Side-chain substitutions in a minibinder against an SMI1/KNR4 family protein

The starting design is a helical minibinder of 71 residues, set against a loop-rich surface of its target, an SMI1/KNR4 family protein from Bacteroidota. All structures and binding outcomes here are computed predictions, not measurements.

Target: MSVDFESIFQHVIPMEGFGRKWRFTEENYDMLPGQDLEQLKPLDQEAAEFLNDYISTAGLHHDVPFTKGFFKTTDHIRISDGNEKEIKKWLYQRGLPFDKPVFLSWDQTDAMIVPWNLVVKYFDSFYYGVSDDLTIMDQSLNWAVLFFHENQIYFGSNTDF

Starting design: LRELLEFLRRNLFDFAHEETRKGRARNEEDLMRSIRRLLSQFLTPEQIERFIERASVALFIRRFFRKRKRR

Here is the predicted structure of the unmutated complex.
């Protein structure tokens, strides 16, 4: 594959081509405001495969949520009925730079680049329990977030933020 | 059995989307009914109840419809 982290921004596609677009744009769902929607950068399948392979090759998920010993610290929060405000606060408190672009990887076909603040603000548009496993990371893999299909969000880190 | 259960859970959102898009599930009760009918094609009644409990299908349904509140 010719995709790498230097070229990955060339693989951004219109939201119309994204396999999960209805979560953000269809009238039967809460649509994101236009100014927020335009900041989402869906990726084509080649880039989604690259990110999926990068995560796999690094051995991030040999255990749930993360391979034993991969991170110095881990923490988690449970998603329950009505605790959305608590979840957003917990995500914010992870300490990532607010405008930092992060990679979202659902699977081999679907990935996106999103500013971290929009992940915090709209987490429940990117993740639906039961069906989704969503890994959020950057090139360093010095931290990661996993939205696990059992309504748990995990954070792992090798750095202090 | 584990592989079958994983397949069912991974496809639950798309199933829910399709059921609501086609008008077969207009509310939480309708969607739960549709999901139980789907599960009954593969699972025993006892397995269905365990799936619904373990996967937190009720929470999924509530959050699914919370996001769909306009017409």
């Amino acid at each position: 594959m010719s995709v790498d982290f230097e070229s990955i921004f060339q693989h951004v596609i219109p939201m119309e081509g994204f396999g999960r677009k209805w979560r953000f744009t269809e009238e039967n769902y809460d649509m994101l405001p236009g100014q927020d929607l335009e900041q989402l950068k869906p990726l084509d399948q080649e880039a989604a495969e690259f990110l999926n392979d990068y995560i796999s090759t690094a051995g991030l998920h040999h255990d749930v949520p993360f391979t034993k010993g991969f991170f110095k610290t881990t923490d988690h929060i449970r998603i329950s009925d009505g605790n959305e405000k608590e979840i957003k606060k917990w995500l914010y408190q992870r300490g990532l730079p607010f405008d930092k672009p992060v990679f979202l990887s659902w699977d081999q076909t679907d990935a996106m680049i999103v500013p971290w603040n929009l992940v915090v603000k709209y987490f429940d548009s990117f993740y639906y329990g039961v069906s989704d496993d969503l890994t959020i990371m950057d090139q360093s893999l010095n931290w990661a977030v996993l939205f696990f299909h059992e309504n748990q969000i995990y954070f792992g880190s090798n750095t202090d933020f | 059995l584990r592989e079958l259960l994983e397949f069912l859970r991974r496809n639950l959102f798309d199933f829910a989307h399709e059921e609501t898009r086609k008008g077969r599930a207009r509310n939480e009760e309708d969607l739960m009914r549709s999901i139980r009918r789907l599960l009954s094609q593969f699972l025993t009644p006892e397995q269905i109840e365990r799936f619904i409990e373990r996967a937190s299908v009720a929470l999924f349904i509530r959050r699914f419809f919370r996001k769909r509140k306009r017409r």

The binder's first and fourth helices form most of the interface. On the first, Arg9 reaches target Val130, Ser131, Asp133 and His149, while Phe13 and His17 lie against target Trp22 and Tyr29. On the fourth, Phe60 and Phe64 add nonpolar contact, and Arg62, Arg63, Arg66 and Lys67 pair with acidic target residues. Each candidate is built on and compared with the incumbent, the best design so far.

1. With serine in place of Arg68, predicted affinity for the target is maintained. The arginine, in the binder's tail, rests against target Asn28 and Tyr29, whereas serine reaches only Asn28. The long side chain appears dispensable, and the starting design remains the incumbent.

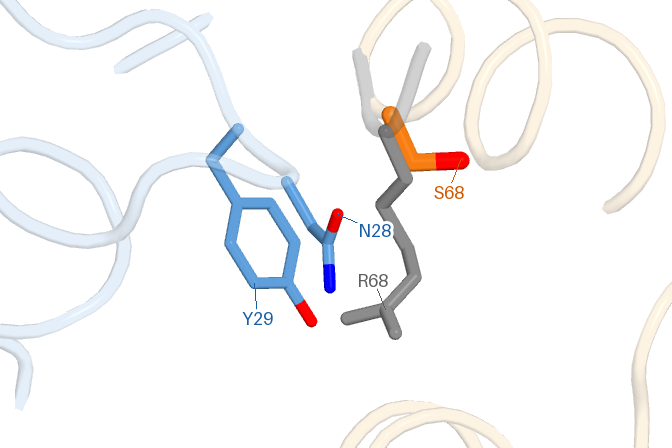
Serine in place of Arg68 beside target Asn28 and Tyr29, with the old side chain gray, the new one orange and target residues blue. These views use one predicted model apiece and draw its polar contacts as dashes; the text follows the consensus of the predictions, so the two can differ.

2. If tyrosine is introduced in place of Ala55, binding is predicted to improve greatly. From the third helix, alanine touches only target Val130. Tyrosine keeps that contact and extends to target His149 and Glu150, so its ring probably covers surface that a methyl group leaves open. This candidate becomes the incumbent.

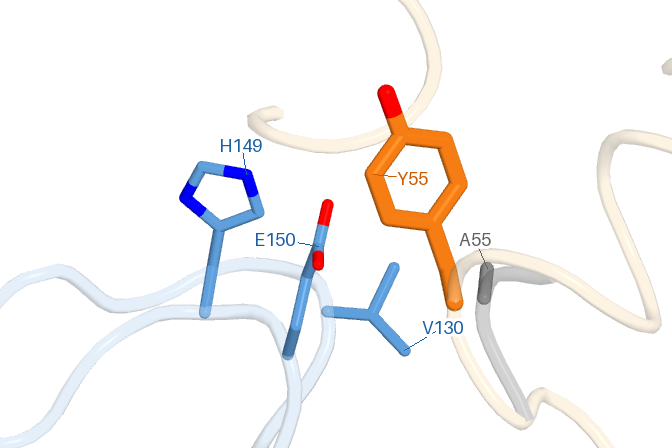
Tyrosine in place of Ala55, with target Val130, His149 and Glu150.

3. Isoleucine in place of Arg71 makes for an essentially unchanged binder in the model. The terminal arginine has no stable partner on the target, and isoleucine only grazes target Glu27, presumably burying too little surface to matter. The incumbent stays.

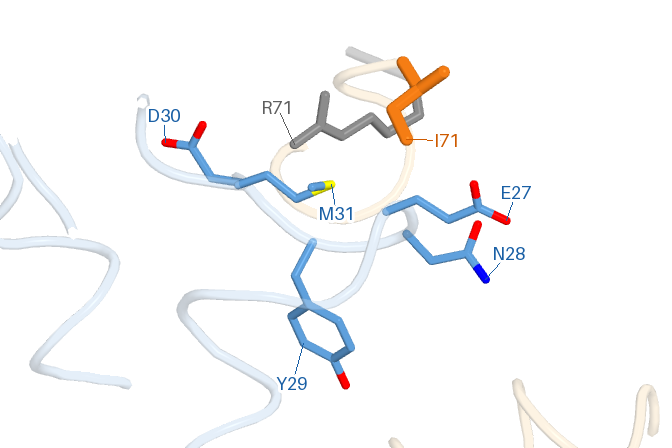
Isoleucine in place of Arg71, near target Glu27 through Met31.

4. The candidate with glutamate in place of Arg9, glutamine in place of Arg66 and threonine in place of Lys67 is predicted to engage the target far less strongly than the incumbent. The old residues all form salt bridges: Arg9 with target Asp133, Arg66 with target Asp81 and Glu84, and Lys67 with target Asp124. The candidate cannot be placed reliably, so its contacts are unknown. Losing positive charge against an acidic surface is a plausible cause, though no single substitution can be blamed. None is kept.

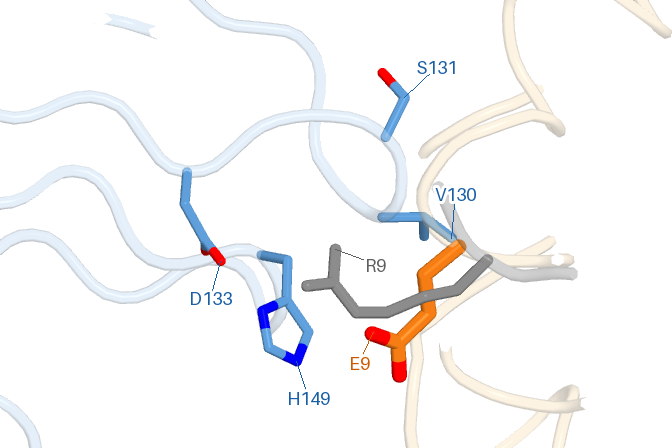
Glutamate in place of Arg9, with target Val130, Ser131, Asp133 and His149.

5. With isoleucine in place of Phe13, binding rises sharply, per the model. Both residues contact target Trp22 and Tyr128, but isoleucine trades packing against target Tyr29 for packing against Ser131. Nearby, binder His17 moves its hydrogen bond from target Tyr29 to Glu26, binder Thr20 bonds to Tyr29, and binder Lys67 gains a backbone hydrogen bond with target Asp30. The smaller side chain may let the binder settle more comfortably. Ile13 is carried forward.

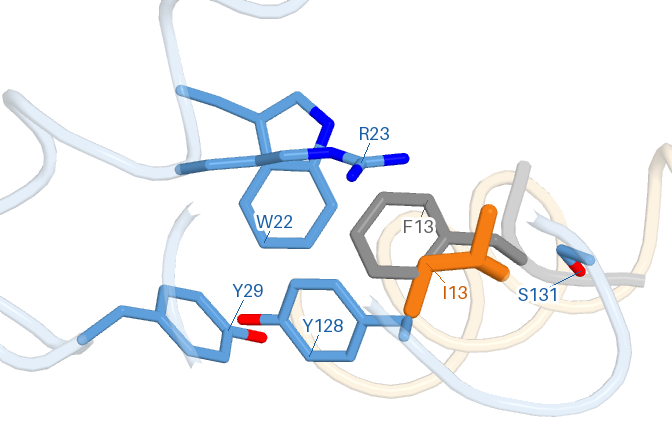
Isoleucine in place of Phe13, among target Trp22, Tyr29, Tyr128 and Ser131.

6. The modelled complex with phenylalanine in place of Leu59 holds about as tightly as the incumbent's. Leucine, on the fourth helix, meets target Ser80 and Asp81. The ring adds target Ile79 and Asn151, but binder Arg66 loses its salt bridge to Asp81. Broader contact brings no clear benefit here, and leucine stays.

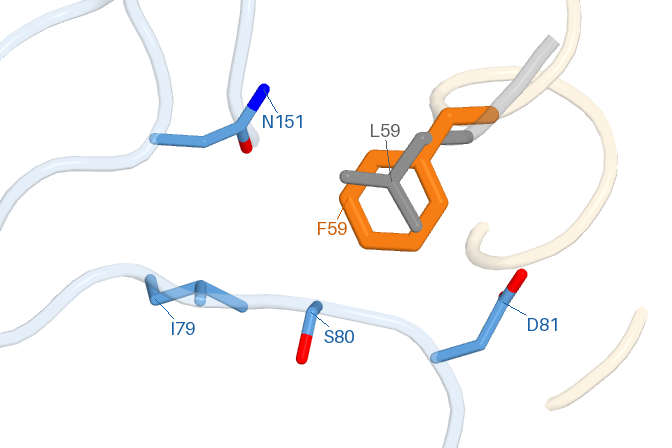
Phenylalanine in place of Leu59, with target Ile79, Ser80, Asp81 and Asn151.

7. With alanine in place of Ile13, threonine in place of Arg54 and methionine in place of Arg68, predicted affinity increases. Alanine gives up packing against target Trp22 and Ser131, yet still touches Tyr128 and keeps the backbone hydrogen bond to Ser131. Binder Asp14 now bonds to Trp22, and the hydrogen bond from binder His17 returns to target Tyr29. Thr54 loses a salt bridge to target Glu150, while Met68 lies against Tyr29 as arginine did. The result fits a preference for less bulk at position 13, but the effects cannot be separated. All three substitutions enter the incumbent.

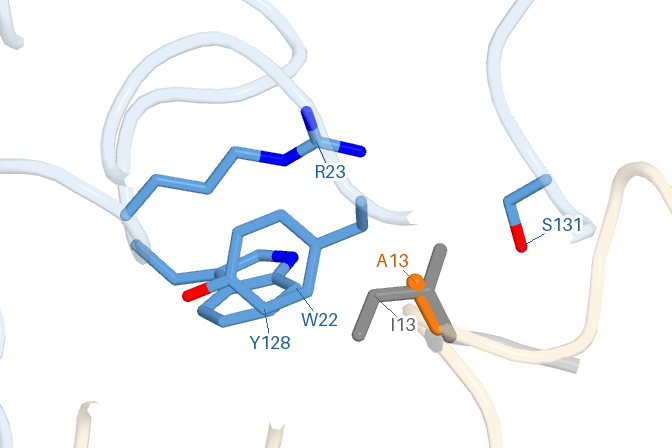
Alanine in place of Ile13, with target Trp22, Arg23, Tyr128 and Ser131.

8. If asparagine is introduced in place of His17, binding is expected to stay about the same. Asparagine loses contact with target Glu26 but preserves the packing against Trp22 and Tyr29 and the hydrogen bond to Tyr29. A smaller polar group seems able to do the same job. The incumbent keeps histidine.

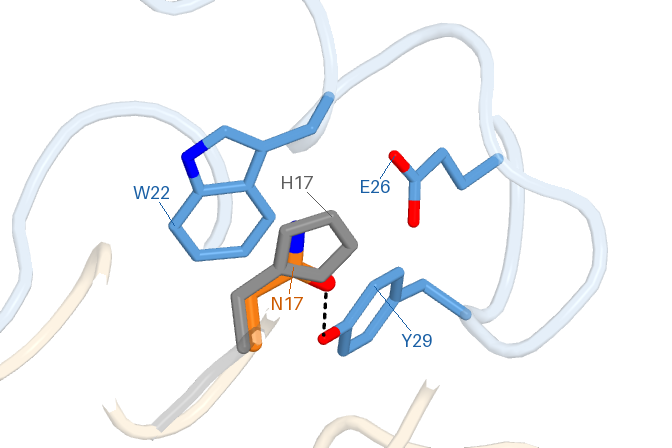
Asparagine in place of His17, beside target Trp22, Glu26 and Tyr29.

9. Asparagine in place of Arg66 makes for a binder of similar predicted strength. Salt bridges to target Asp81 and Glu84 give way to glancing contact with Asp30 and Asp81. Binder Arg62 and Arg63 also pair with Asp81 and Glu84, which may make Arg66 redundant. The incumbent is unchanged.

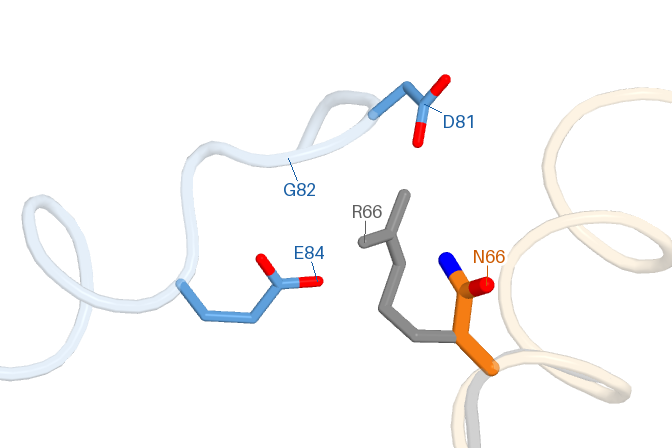
Asparagine in place of Arg66, with target Asp81, Gly82 and Glu84.

10. The candidate with leucine in place of Arg9, aspartate in place of Arg10 and isoleucine in place of Tyr55 engages the target far less strongly in the model. Both arginines lose their salt bridges to target Asp133, and Leu9 cannot make side-chain hydrogen bonds to target Val130 or His149. Ile55 merely brushes Val130, where tyrosine covers both Val130 and His149. These losses fall on the same patch and probably compound one another. The candidate is set aside.

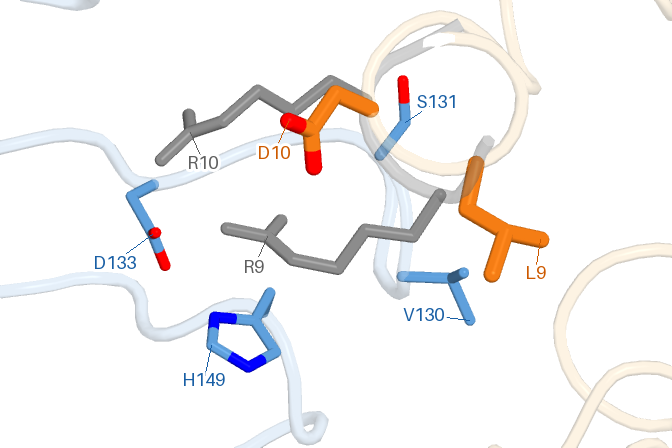
Leucine in place of Arg9 and aspartate in place of Arg10, with target Val130, Ser131, Asp133 and His149.

11. With lysine in place of Arg9, binding drops, per the model. Lysine still hydrogen-bonds to target His149, but misses the bond to the Val130 backbone and the salt bridge to Asp133. Binder Arg10 loses its bridge to Asp133 too. Positive charge alone thus seems insufficient: arginine's flat guanidinium group can reach several partners spread farther apart than lysine's amine can. Arg9 stays.

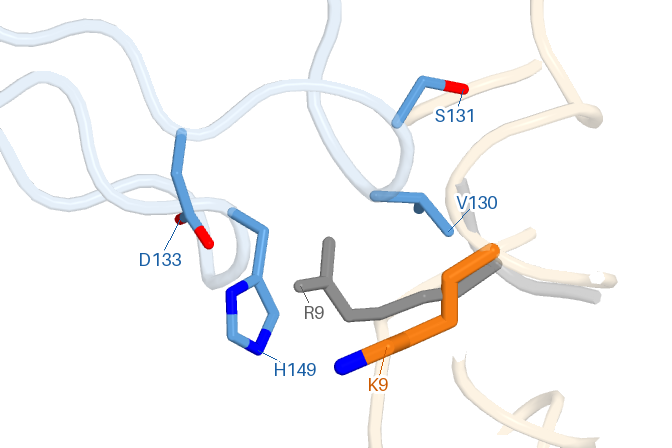
Lysine in place of Arg9, facing target Val130, Ser131, Asp133 and His149.

12. The complex with methionine in place of Asp14 is predicted to be about as tight as the incumbent's. On the first helix, a hydrogen bond to target Trp22 is exchanged for packing against the same residue. An indole can accept either kind of partner, which may explain the even trade. Aspartate is retained.

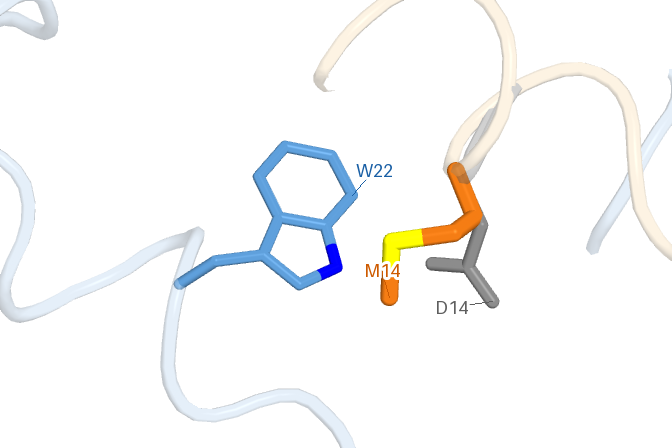
Methionine in place of Asp14, next to target Trp22.

13. With serine in place of Asn11, glutamate in place of Asp14 and asparagine in place of Met68, computed affinity decreases. Position 11 still skims target Ser131, Glu14 keeps the hydrogen bond to target Trp22 and adds packing, and Asn68 still meets target Tyr29. These contacts do not explain the decline. Indirect changes may contribute, since binder Lys69 loses its bond to the backbone of target Glu27 and hydrogen bonds rearrange around Tyr29. The incumbent stands.

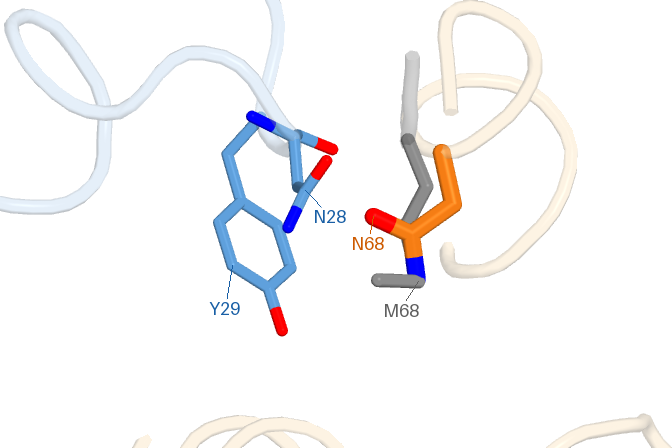
Asparagine in place of Met68, with target Asn28 and Tyr29.

14. If glutamine is introduced in place of Arg9, asparagine in place of His17 and isoleucine in place of Lys67, binding is predicted to weaken greatly. Glutamine keeps the bond to the backbone of target Val130, but loses the Asp133 salt bridge and the His149 hydrogen bond. Ile67 still lies against target Asp124 and Tyr128, without lysine's hydrogen bonds to the backbones of Asp30, Asp124 and Tyr127. Because Asn17 alone is tolerated, positions 9 and 67 are the likelier causes. Nothing is carried forward.

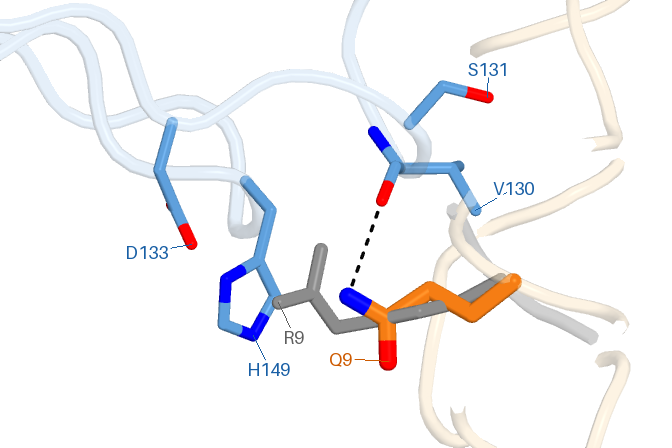
Glutamine in place of Arg9, with target Val130, Ser131, Asp133 and His149.

15. Tyrosine in place of Arg62, proline in place of Arg63 and tryptophan in place of Phe64 make for a weaker predicted binder. Tyr62 touches target Asp81 without the former salt bridge, and Pro63 loses hold of target Ile79 and Glu84. Trp64 meets target Trp22, Tyr29 and Tyr128, as phenylalanine does. Lost charge pairing and proline's tendency to disrupt a helix are both reasonable explanations. The incumbent remains.

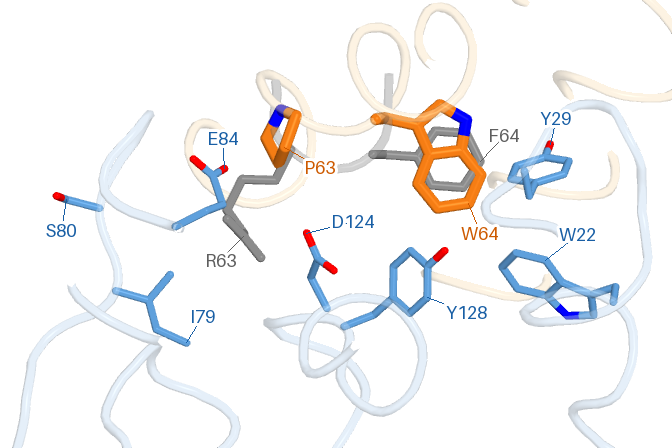
Tryptophan in place of Phe64 and proline in place of Arg63, with target Trp22, Tyr29, Ile79, Glu84 and Tyr128.

16. The candidate with methionine in place of Arg9, tyrosine in place of Phe60 and valine in place of Phe64 is expected to engage the target far less strongly. In the incumbent, Arg9 bonds to the target loop around Asp133, Phe60 covers target Tyr128 and Val130, and Phe64 sits among the target's aromatic rings. The model finds no trustworthy arrangement for the candidate, so disruption of the polar network or the packing can only be inferred. It is not adopted.

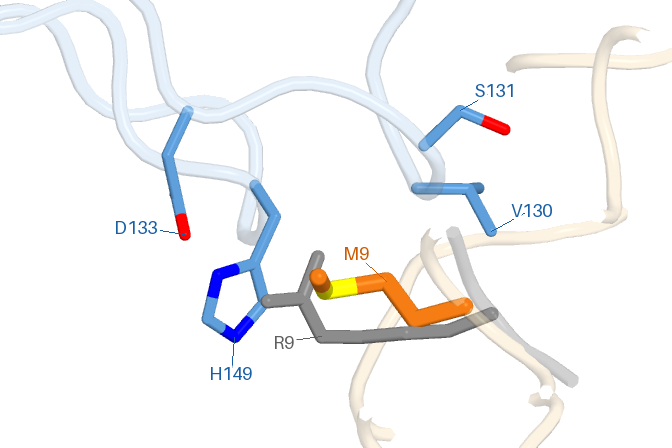
Methionine in place of Arg9, near target Val130, Ser131, Asp133 and His149.

17. With valine in place of Leu12, binding holds steady, per the model. Either residue leans on target Val130 and hydrogen-bonds through its backbone to target Ser131. Binder Arg10 loses its salt bridge and Lys69 its bond to target Glu27, perhaps offset by new bonds from binder Arg9 and Arg10 to Ser131. Leucine stays.

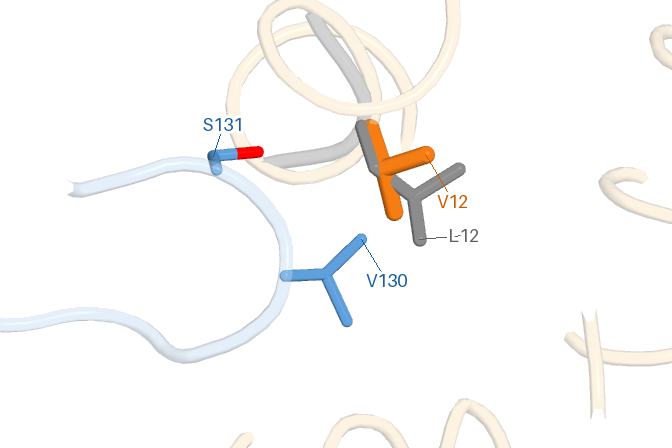
Valine in place of Leu12, beside target Val130 and Ser131.

The best design overall is candidate 7, which differs from the start by Ala13, Thr54, Tyr55 and Met68. It is predicted to bind far better than the starting design, and its interface is modelled with confidence.

Final design: LRELLEFLRRNLADFAHEETRKGRARNEEDLMRSIRRLLSQFLTPEQIERFIETYSVALFIRRFFRKMKRR

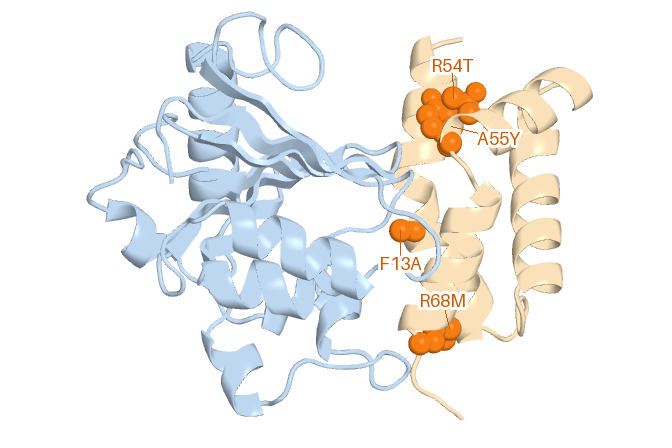
The final complex, with the target pale blue, the binder pale orange and side chains that differ from the start as orange spheres.

The predictions favor arginine at binder position 9, where it links target Val130, Asp133 and His149, and a tyrosine ring at 55 to cover the same patch. At 13, facing target Tyr128, they favor an aliphatic side chain smaller than phenylalanine. The best design also retains phenylalanines at 60 and 64 against the target's nonpolar and aromatic surface, and basic residues at 10, 62, 63 and 67 near its acidic groups, although the evidence for these comes only from combined substitutions. Binder positions 12, 14, 17, 59, 66, 68 and 71 each tolerate the single substitution tried. The predictions argue against replacing Arg9, even with lysine, and, less directly, against removing several positive charges together or putting proline in the fourth helix.